# Changes to a minibinder against an HTH LytTR-type domain-containing protein

Target, an HTH LytTR-type domain-containing protein from Spirosomataceae (possibly a single domain of it): MKKIRIGGHLFAQPKKLLRLEADVNYTHIYYKDGRYVYVATTLGKLESRLKEHGFYRVDRGTVVNVDSIKSYRKVGSCLKAKLSNDLEVNVSKRRVKAFLELSSALAS

Starting minibinder, 87 residues: MKEEVRRIIQEVHAKYPVRSRAFHEGAIAELVRRVAMVLDIYNEPVLEVEPDGIASILFATESGLLVRGVWDEATGEVRSVEAEPLQ

The two are predicted to dock like this:
Amino acid sequence: MKKIRIGGHLFAQPKKLLRLEADVNYTHIYYKDGRYVYVATTLGKLESRLKEHGFYRVDRGTVVNVDSIKSYRKVGSCLKAKLSNDLEVNVSKRRVKAFLELSSALAS
Amino acid sequence: MKEEVRRIIQEVHAKYPVRSRAFHEGAIAELVRRVAMVLDIYNEPVLEVEPDGIASILFATESGLLVRGVWDEATGEVRSVEAEPLQ
Repeated sequence: MKKIRIGGHLFAQPKKLLRLEADVNYTHIYYKDGRYVYVATTLGKLESRLKEHGFYRVDRGTVVNVDSIKSYRKVGSCLKAKLSNDLEVNVSKRRVKAFLELSSALAS
Repeated sequence: MKEEVRRIIQEVHAKYPVRSRAFHEGAIAELVRRVAMVLDIYNEPVLEVEPDGIASILFATESGLLVRGVWDEATGEVRSVEAEPLQ
């Protein structure tokens, strides 16, 4: 139903996306079903398009779909968040508070 | 130009003989970069890999062609390279 443009004429339903990783001017886009897309759209632009769809930038190079977070644990002043595919991502110190607030608000 | 795209796919695949997630990402990034650097493209390429491992790259050239290459990511076998006029 809701789609965002991810690059060229490609569109994606946000709910199908798992995580995005920056690569200079390109972004690696990983889908929940294992599909992968690599586009010349910056992570910042994609983050902006995904802002209202439950995505959160956990560090400078990583945006995750919060609906795919299974658990998290404190590691020093940071967090490690485990995704639905068991991949762990680091939530940087300055993003921890907002991450916890967003994660709590979306828990249902 | 079809032959050049086919050659680029084959060369990148041959260069990266070990297939892991991190290695796969490096190979993909190099493939996109080579297409963007060595061909007269109008827009940036888009690369996709389906869950079954079939990969494709799509781009448009300054001469007005829409080019699509398709290959098996695991073996490097190029299935097709098609070029059609933009409409």

The site centred on an exposed target strand. The binder's first strand paired with it, Leu47 and Val49 making backbone hydrogen bonds to target Tyr38 and Tyr36. The binder's second helix lay against a largely aromatic surface formed by those tyrosines and target Tyr26, His28 and Tyr30.

Every structure and effect described here was computed, not measured. Residues belong to the binder unless marked as the target's.

## Step 1: Val32 to Trp, Leu47 to Thr, Glu48 to Gln, Glu50 to Lys

Together, these changes were predicted to make binding much weaker. Val32 had rested on target Tyr26 and Tyr38, Leu47 on target Tyr36, and Glu48 on target Leu10 and Val37, while Glu50 formed a salt bridge with target Arg35. The variant could not be placed reliably. Crowding by tryptophan and repulsion of lysine were both plausible, but neither was isolated.

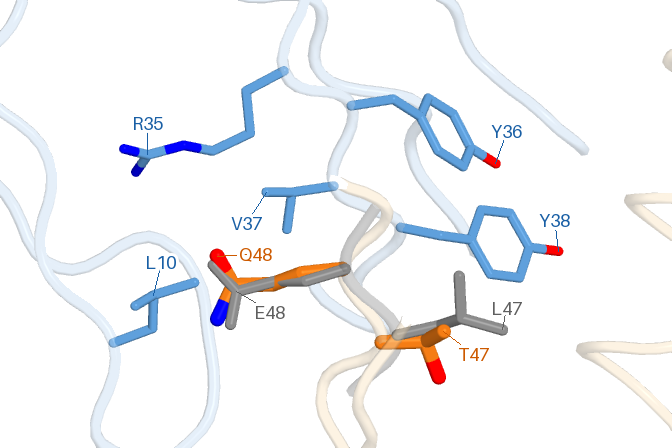
Glu48 to Gln and Leu47 to Thr near target Leu10 and Arg35 to Tyr38, with old side chains gray, new ones orange and target residues blue. In every panel, a dashed line is a polar contact in that particular model; the description keeps to bonds found in a majority of the models.

## Step 2: Arg21 to Tyr

Computed binding went down with tyrosine at this second-helix position. Arginine had leaned on target Tyr30, close to the like charge of target Arg19. Removing that repulsion might have helped, but the variant's pose was uncertain and the loss went unexplained.

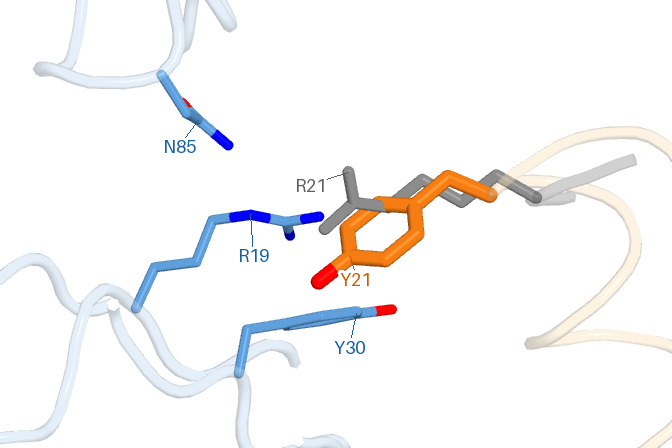
Arg21 to Tyr, near target Arg19, Tyr30 and Asn85.

## Step 3: Pro51 to Ala

Alanine here was expected to reduce affinity greatly. Pro51, just past the pairing strand, had sat against target Asp33 and Arg35, and no dependable pose emerged without it. Proline restricts the backbone, so it may have held the strand's end in shape.

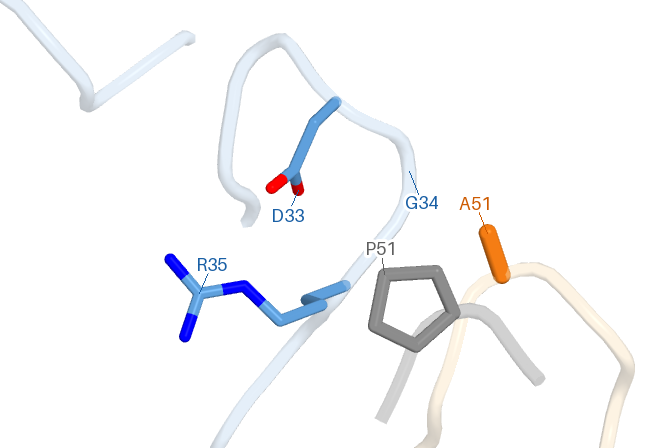
Pro51 to Ala, beside target Asp33, Gly34 and Arg35.

## Step 4: Val38 to Asn

With asparagine in this loop, the binder was predicted to bind much more tightly, and the change was carried forward. Neither residue touched the target consistently, so direct contacts did not explain the gain. Asparagine tolerates turn conformations that valine disfavors and may have helped the loop leading to the pairing strand.

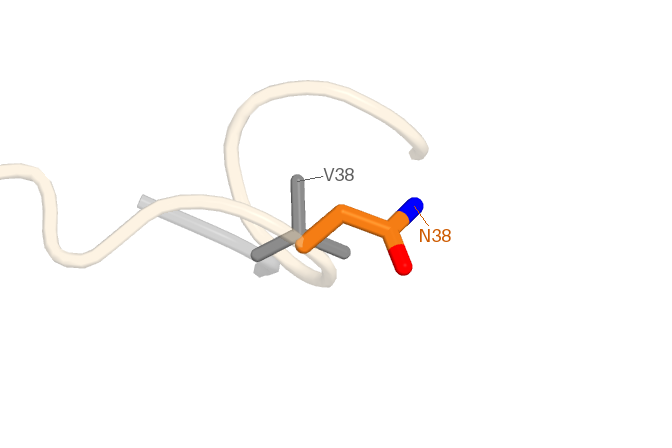
Val38 to Asn, with no target residue near enough to show.

## Step 5: Glu44 to Ser, Glu48 to Gly, Glu50 to Asp, Pro51 to Arg

This combination sent computed binding far below that of the best design so far. Ser44 lost the glutamate's hydrogen bond to target Tyr26, and Gly48 gave up packing on target Leu10 and Val37 and the salt bridge that Glu48 now made with target Arg35. Position 50 stayed marginal, while Arg51 met target Asp33 but not Arg35. No single loss could be blamed.

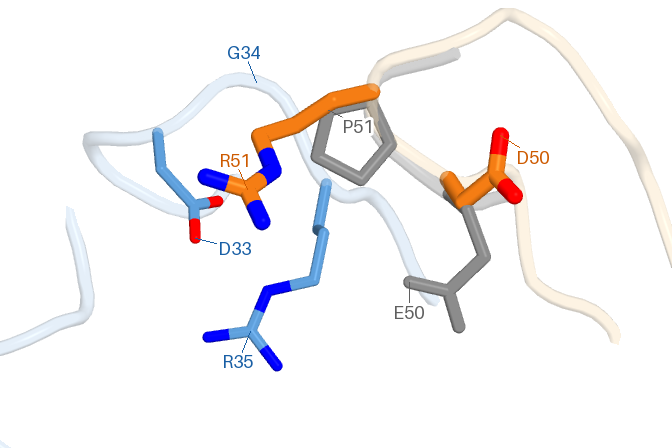
Pro51 to Arg and Glu50 to Asp, near target Asp33, Gly34 and Arg35.

## Step 6: Pro51 to Ser

The serine variant was predicted to bind much more weakly. It touched target Gly34 in place of Asp33 and Arg35. As with alanine, the result suggested that a small side chain could not replace proline's rigid ring.

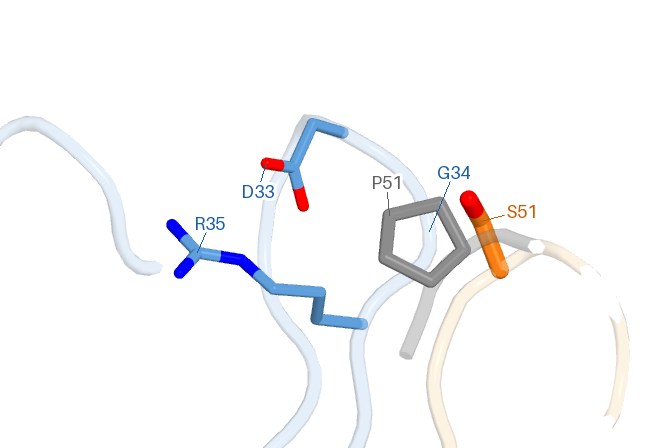
Pro51 to Ser, beside target Asp33, Gly34 and Arg35.

## Step 7: His24 to Tyr

Tyrosine here was expected to enhance affinity greatly, and it joined Asn38 in the best design so far. Histidine had made no stable contact, whereas the longer tyrosine reached from the second helix to target Tyr26, Tyr38 and Ala40, an aromatic patch that probably suited its ring.

The pose shifted too. Arg19 settled on target Tyr36, and Arg21 gained a salt bridge to target Asp23 and packing on target Tyr26. Glu25 left target His28 and Tyr30, and Ile28 left target Tyr36.

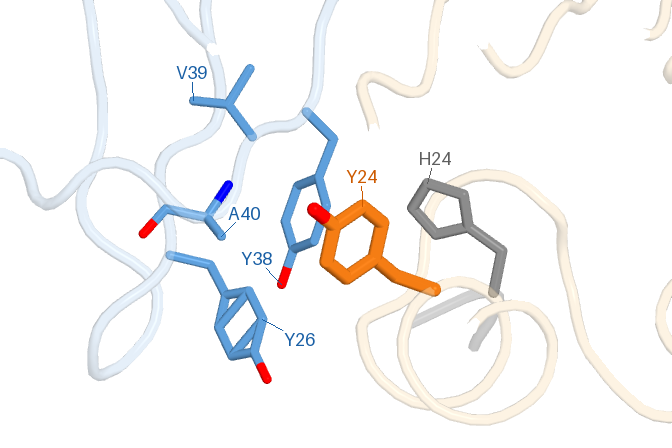
His24 to Tyr near target Tyr26, Tyr38, Val39 and Ala40, with the old binder overlaid on the new pose.

## Step 8: Ile41 to Glu, Tyr42 to Glu, Pro45 to Leu, Glu50 to Asp

Computed binding went up with these four changes, and all were kept. The three loop positions at most grazed the target before or after, and Asp50 lost the salt bridge to target Arg35 that Glu50 made in the shifted pose. Elsewhere, Tyr24 gained contact with target Val39, and Glu44 met target Gly8 and hydrogen-bonded to the backbone of target Ala40, though Val46 left target Gly7. The benefit therefore seemed indirect and could not be assigned to one change.

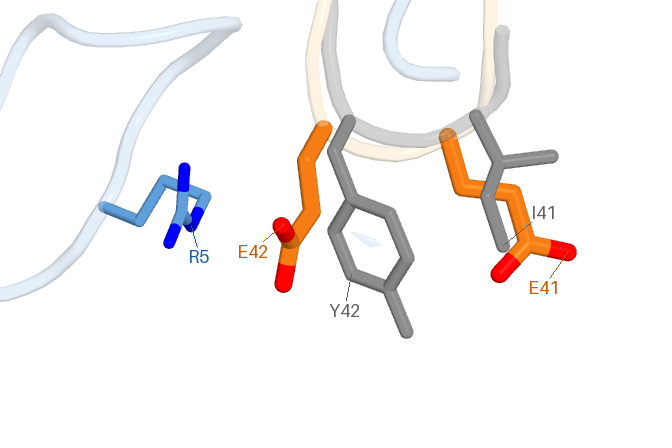
Tyr42 to Glu and Ile41 to Glu, near target Arg5.

## Step 9: Asp50 to Gln

Glutamine left predicted affinity about the same and was not kept. It lay against target Arg35, which aspartate had only brushed, but that contact apparently added little.

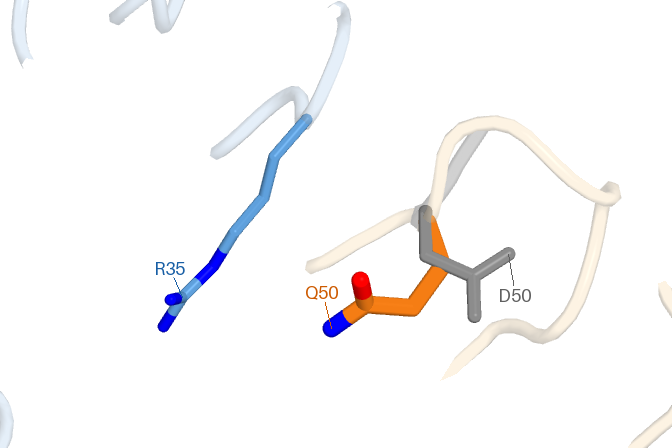
Asp50 to Gln, beside target Arg35.

## Step 10: Glu42 to Gln

Computed binding held level with glutamine, so Glu42 stayed. The glutamate had skimmed target Arg5, Gly8 and His9. Gln42 hydrogen-bonded to target His9 through its backbone, and neither that bond nor the charge seemed to matter much.

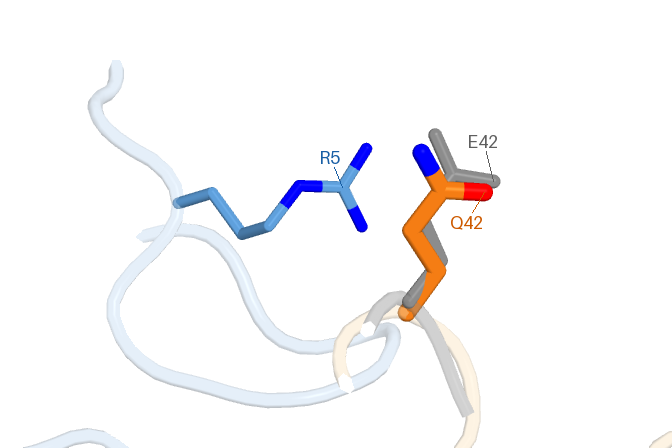
Glu42 to Gln, near target Arg5.

## Step 11: Leu86 to Gln

Glutamine near the binder's C-terminus was expected to reduce affinity sharply. Leu86 had pressed against target His9, and the variant had no reliable pose. A polar amide may have covered that ring less well, or unsettled the binder's own packing.

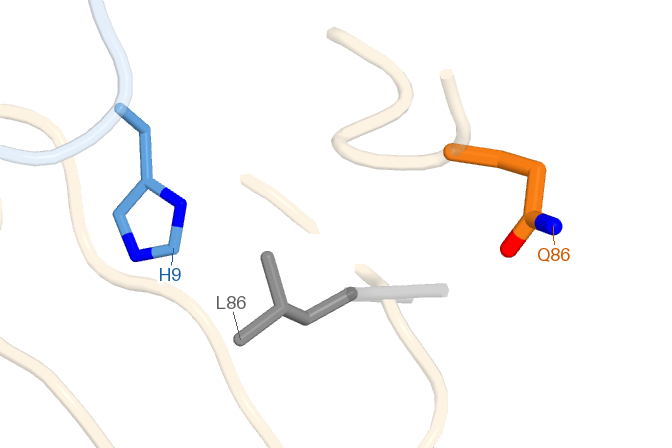
Leu86 to Gln beside target His9, with the variant overlaid on the earlier pose.

## Step 12: Arg21 to Met

The methionine variant was predicted to bind about as tightly and was not adopted. It lost the salt bridge to target Asp23, stayed on target Tyr26 and added target Val24. Nonpolar contact may have made up for the charge pair.

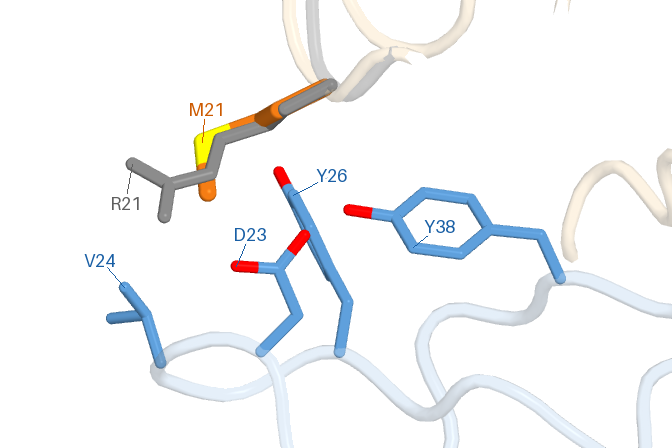
Arg21 to Met, among target Asp23, Val24, Tyr26 and Tyr38.

## Step 13: Glu48 to Ala

Alanine made no clear difference to computed binding, and Glu48 remained. Packing on target Arg35 and Val37 largely disappeared, but Asp50 took over the salt bridge to that arginine, perhaps compensating.

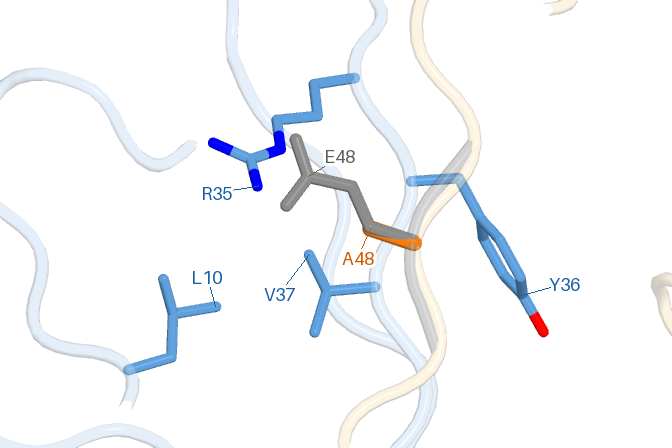
Glu48 to Ala, near target Leu10, Arg35, Tyr36 and Val37.

## Step 14: Glu48 to Gln

Predicted affinity was also essentially unchanged with glutamine, which was set aside. It preserved the packing on target Arg35 and Val37 without the salt bridge, suggesting that the bridge was dispensable.

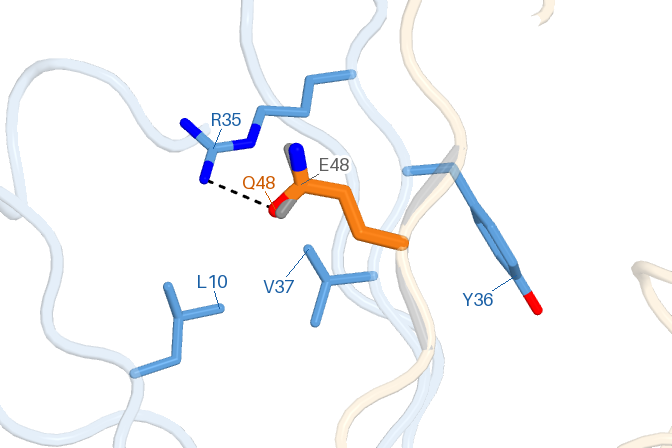
Glu48 to Gln, near target Leu10, Arg35, Tyr36 and Val37.

## Step 15: Glu44 to Gln

This change was expected to leave affinity much as it was, so Glu44 stayed. Glutamine lost contact with target Gly7 and a hydrogen bond to target Gly8, but still bonded to the backbone of target Ala40 and Thr41 and to that threonine's side chain. Hydrogen bonding seemed more important here than charge.

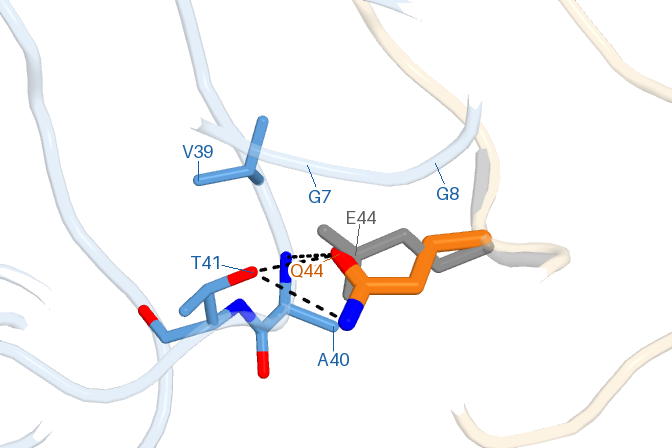
Glu44 to Gln, among target Gly7, Gly8, Val39, Ala40 and Thr41.

## Step 16: Arg21 to His, Tyr24 to Val, Glu44 to His, Ala60 to Val

Computed binding fell steeply with this set. His21 traded the salt bridge to target Asp23 for a hydrogen bond to target Tyr38. Val24 could not reach target Val39 or Ala40, and His44 lost the glutamate's hydrogen bonds. Val60 met target His9 as Leu58 left it. The losses at positions 24 and 44 were likely contributors, though neither change was tested alone.

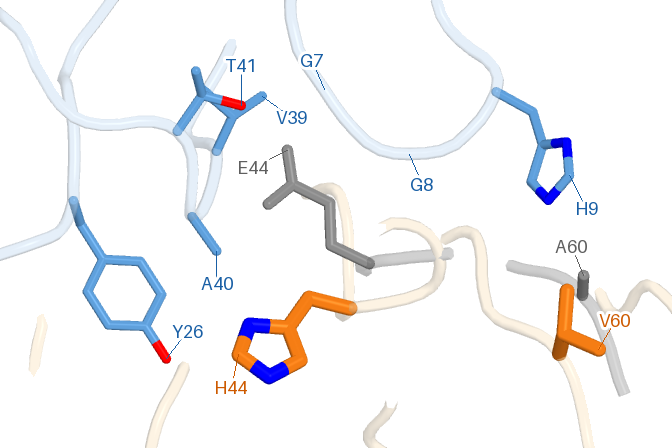
Glu44 to His and Ala60 to Val, near target Gly8, His9, Tyr26, Ala40 and Thr41.

## Step 17: Glu48 to Arg

Reversing this charge left predicted binding about level, and the change was not kept. Arg48 still rested on target Val37 despite lying near the positive target Arg35, further suggesting that charge mattered little here.

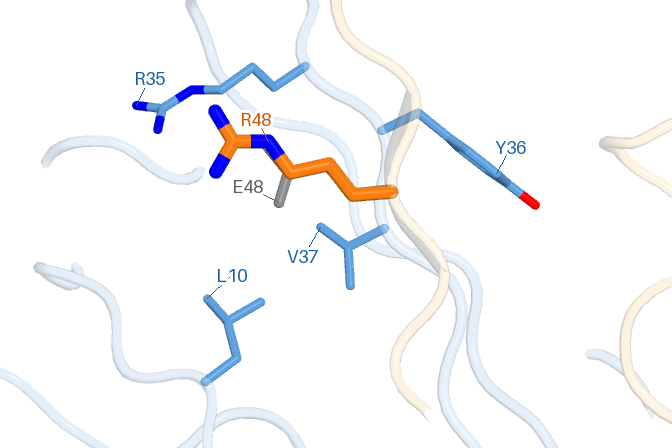
Glu48 to Arg, near target Leu10, Arg35, Tyr36 and Val37.

## Step 18: Leu66 to Val

With valine in the third strand, the binder was predicted to bind far more weakly. Leu66 had joined Leu58 and Leu86 around target His9, and the variant's placement was uncertain. The shorter side chain may have left a gap in that cluster or in the binder's core.

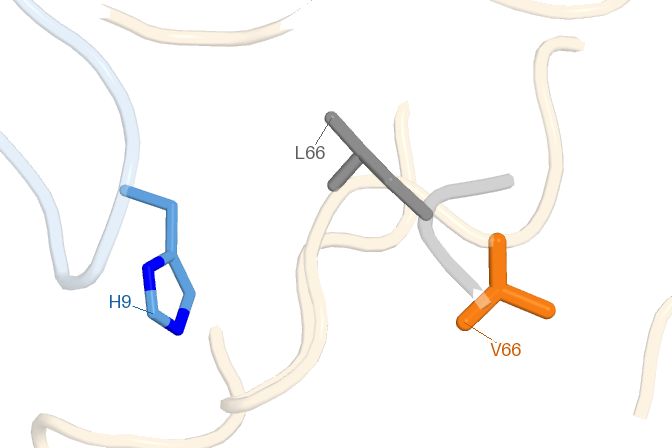
Leu66 to Val, beside target His9.

## Step 19: Tyr24 to Trp

Tryptophan was expected to reduce affinity by a large margin. It still touched target Tyr26, Tyr38 and Ala40, but lost target Val39 and tyrosine's hydrogen bond to the backbone of target Ala40. Arg21 and Glu25 also came away from target Tyr26. The bulkier ring, lacking a hydroxyl, probably disturbed the seating of the helix.

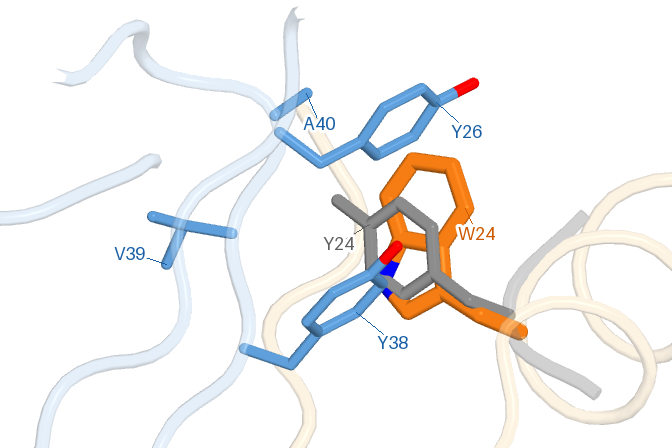
Tyr24 to Trp, among target Tyr26, Tyr38, Val39 and Ala40.

## The resulting design

The best design overall came from step 8 and was predicted to bind much more tightly than the start. It carried His24 to Tyr, Val38 to Asn, Ile41 to Glu, Tyr42 to Glu, Pro45 to Leu and Glu50 to Asp, and its interface was modelled with confidence.

Final sequence: MKEEVRRIIQEVHAKYPVRSRAFYEGAIAELVRRVAMNLDEENELVLEVDPDGIASILFATESGLLVRGVWDEATGEVRSVEAEPLQ

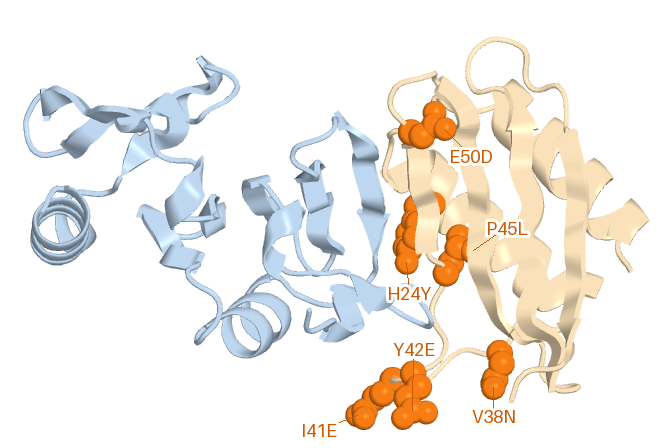
The final complex, with the target pale blue, the binder pale orange and the changed side chains as orange spheres.

## What this target wants from a binder

The predictions favored a strand paired through positions 47 and 49 with target Tyr38 and Tyr36, followed by proline at 51. They favored tyrosine at 24, fitting between target Tyr26 and Ala40, and a hydrogen-bonding glutamate or glutamine at 44 for target Ala40 and Thr41. Leucines at 58, 66 and 86 surrounded target His9. Asparagine was preferred to valine at 38, despite making no lasting contact.

Salt bridges appeared optional: position 21 accepted arginine or methionine, 48 took glutamate, alanine, glutamine or arginine, and 50 took aspartate or glutamine. The predictions argued against replacing Pro51, swapping Tyr24 for histidine or tryptophan, shortening Leu66 or making Leu86 polar. They also disfavored the combinations that altered several well-engaged interface residues at once.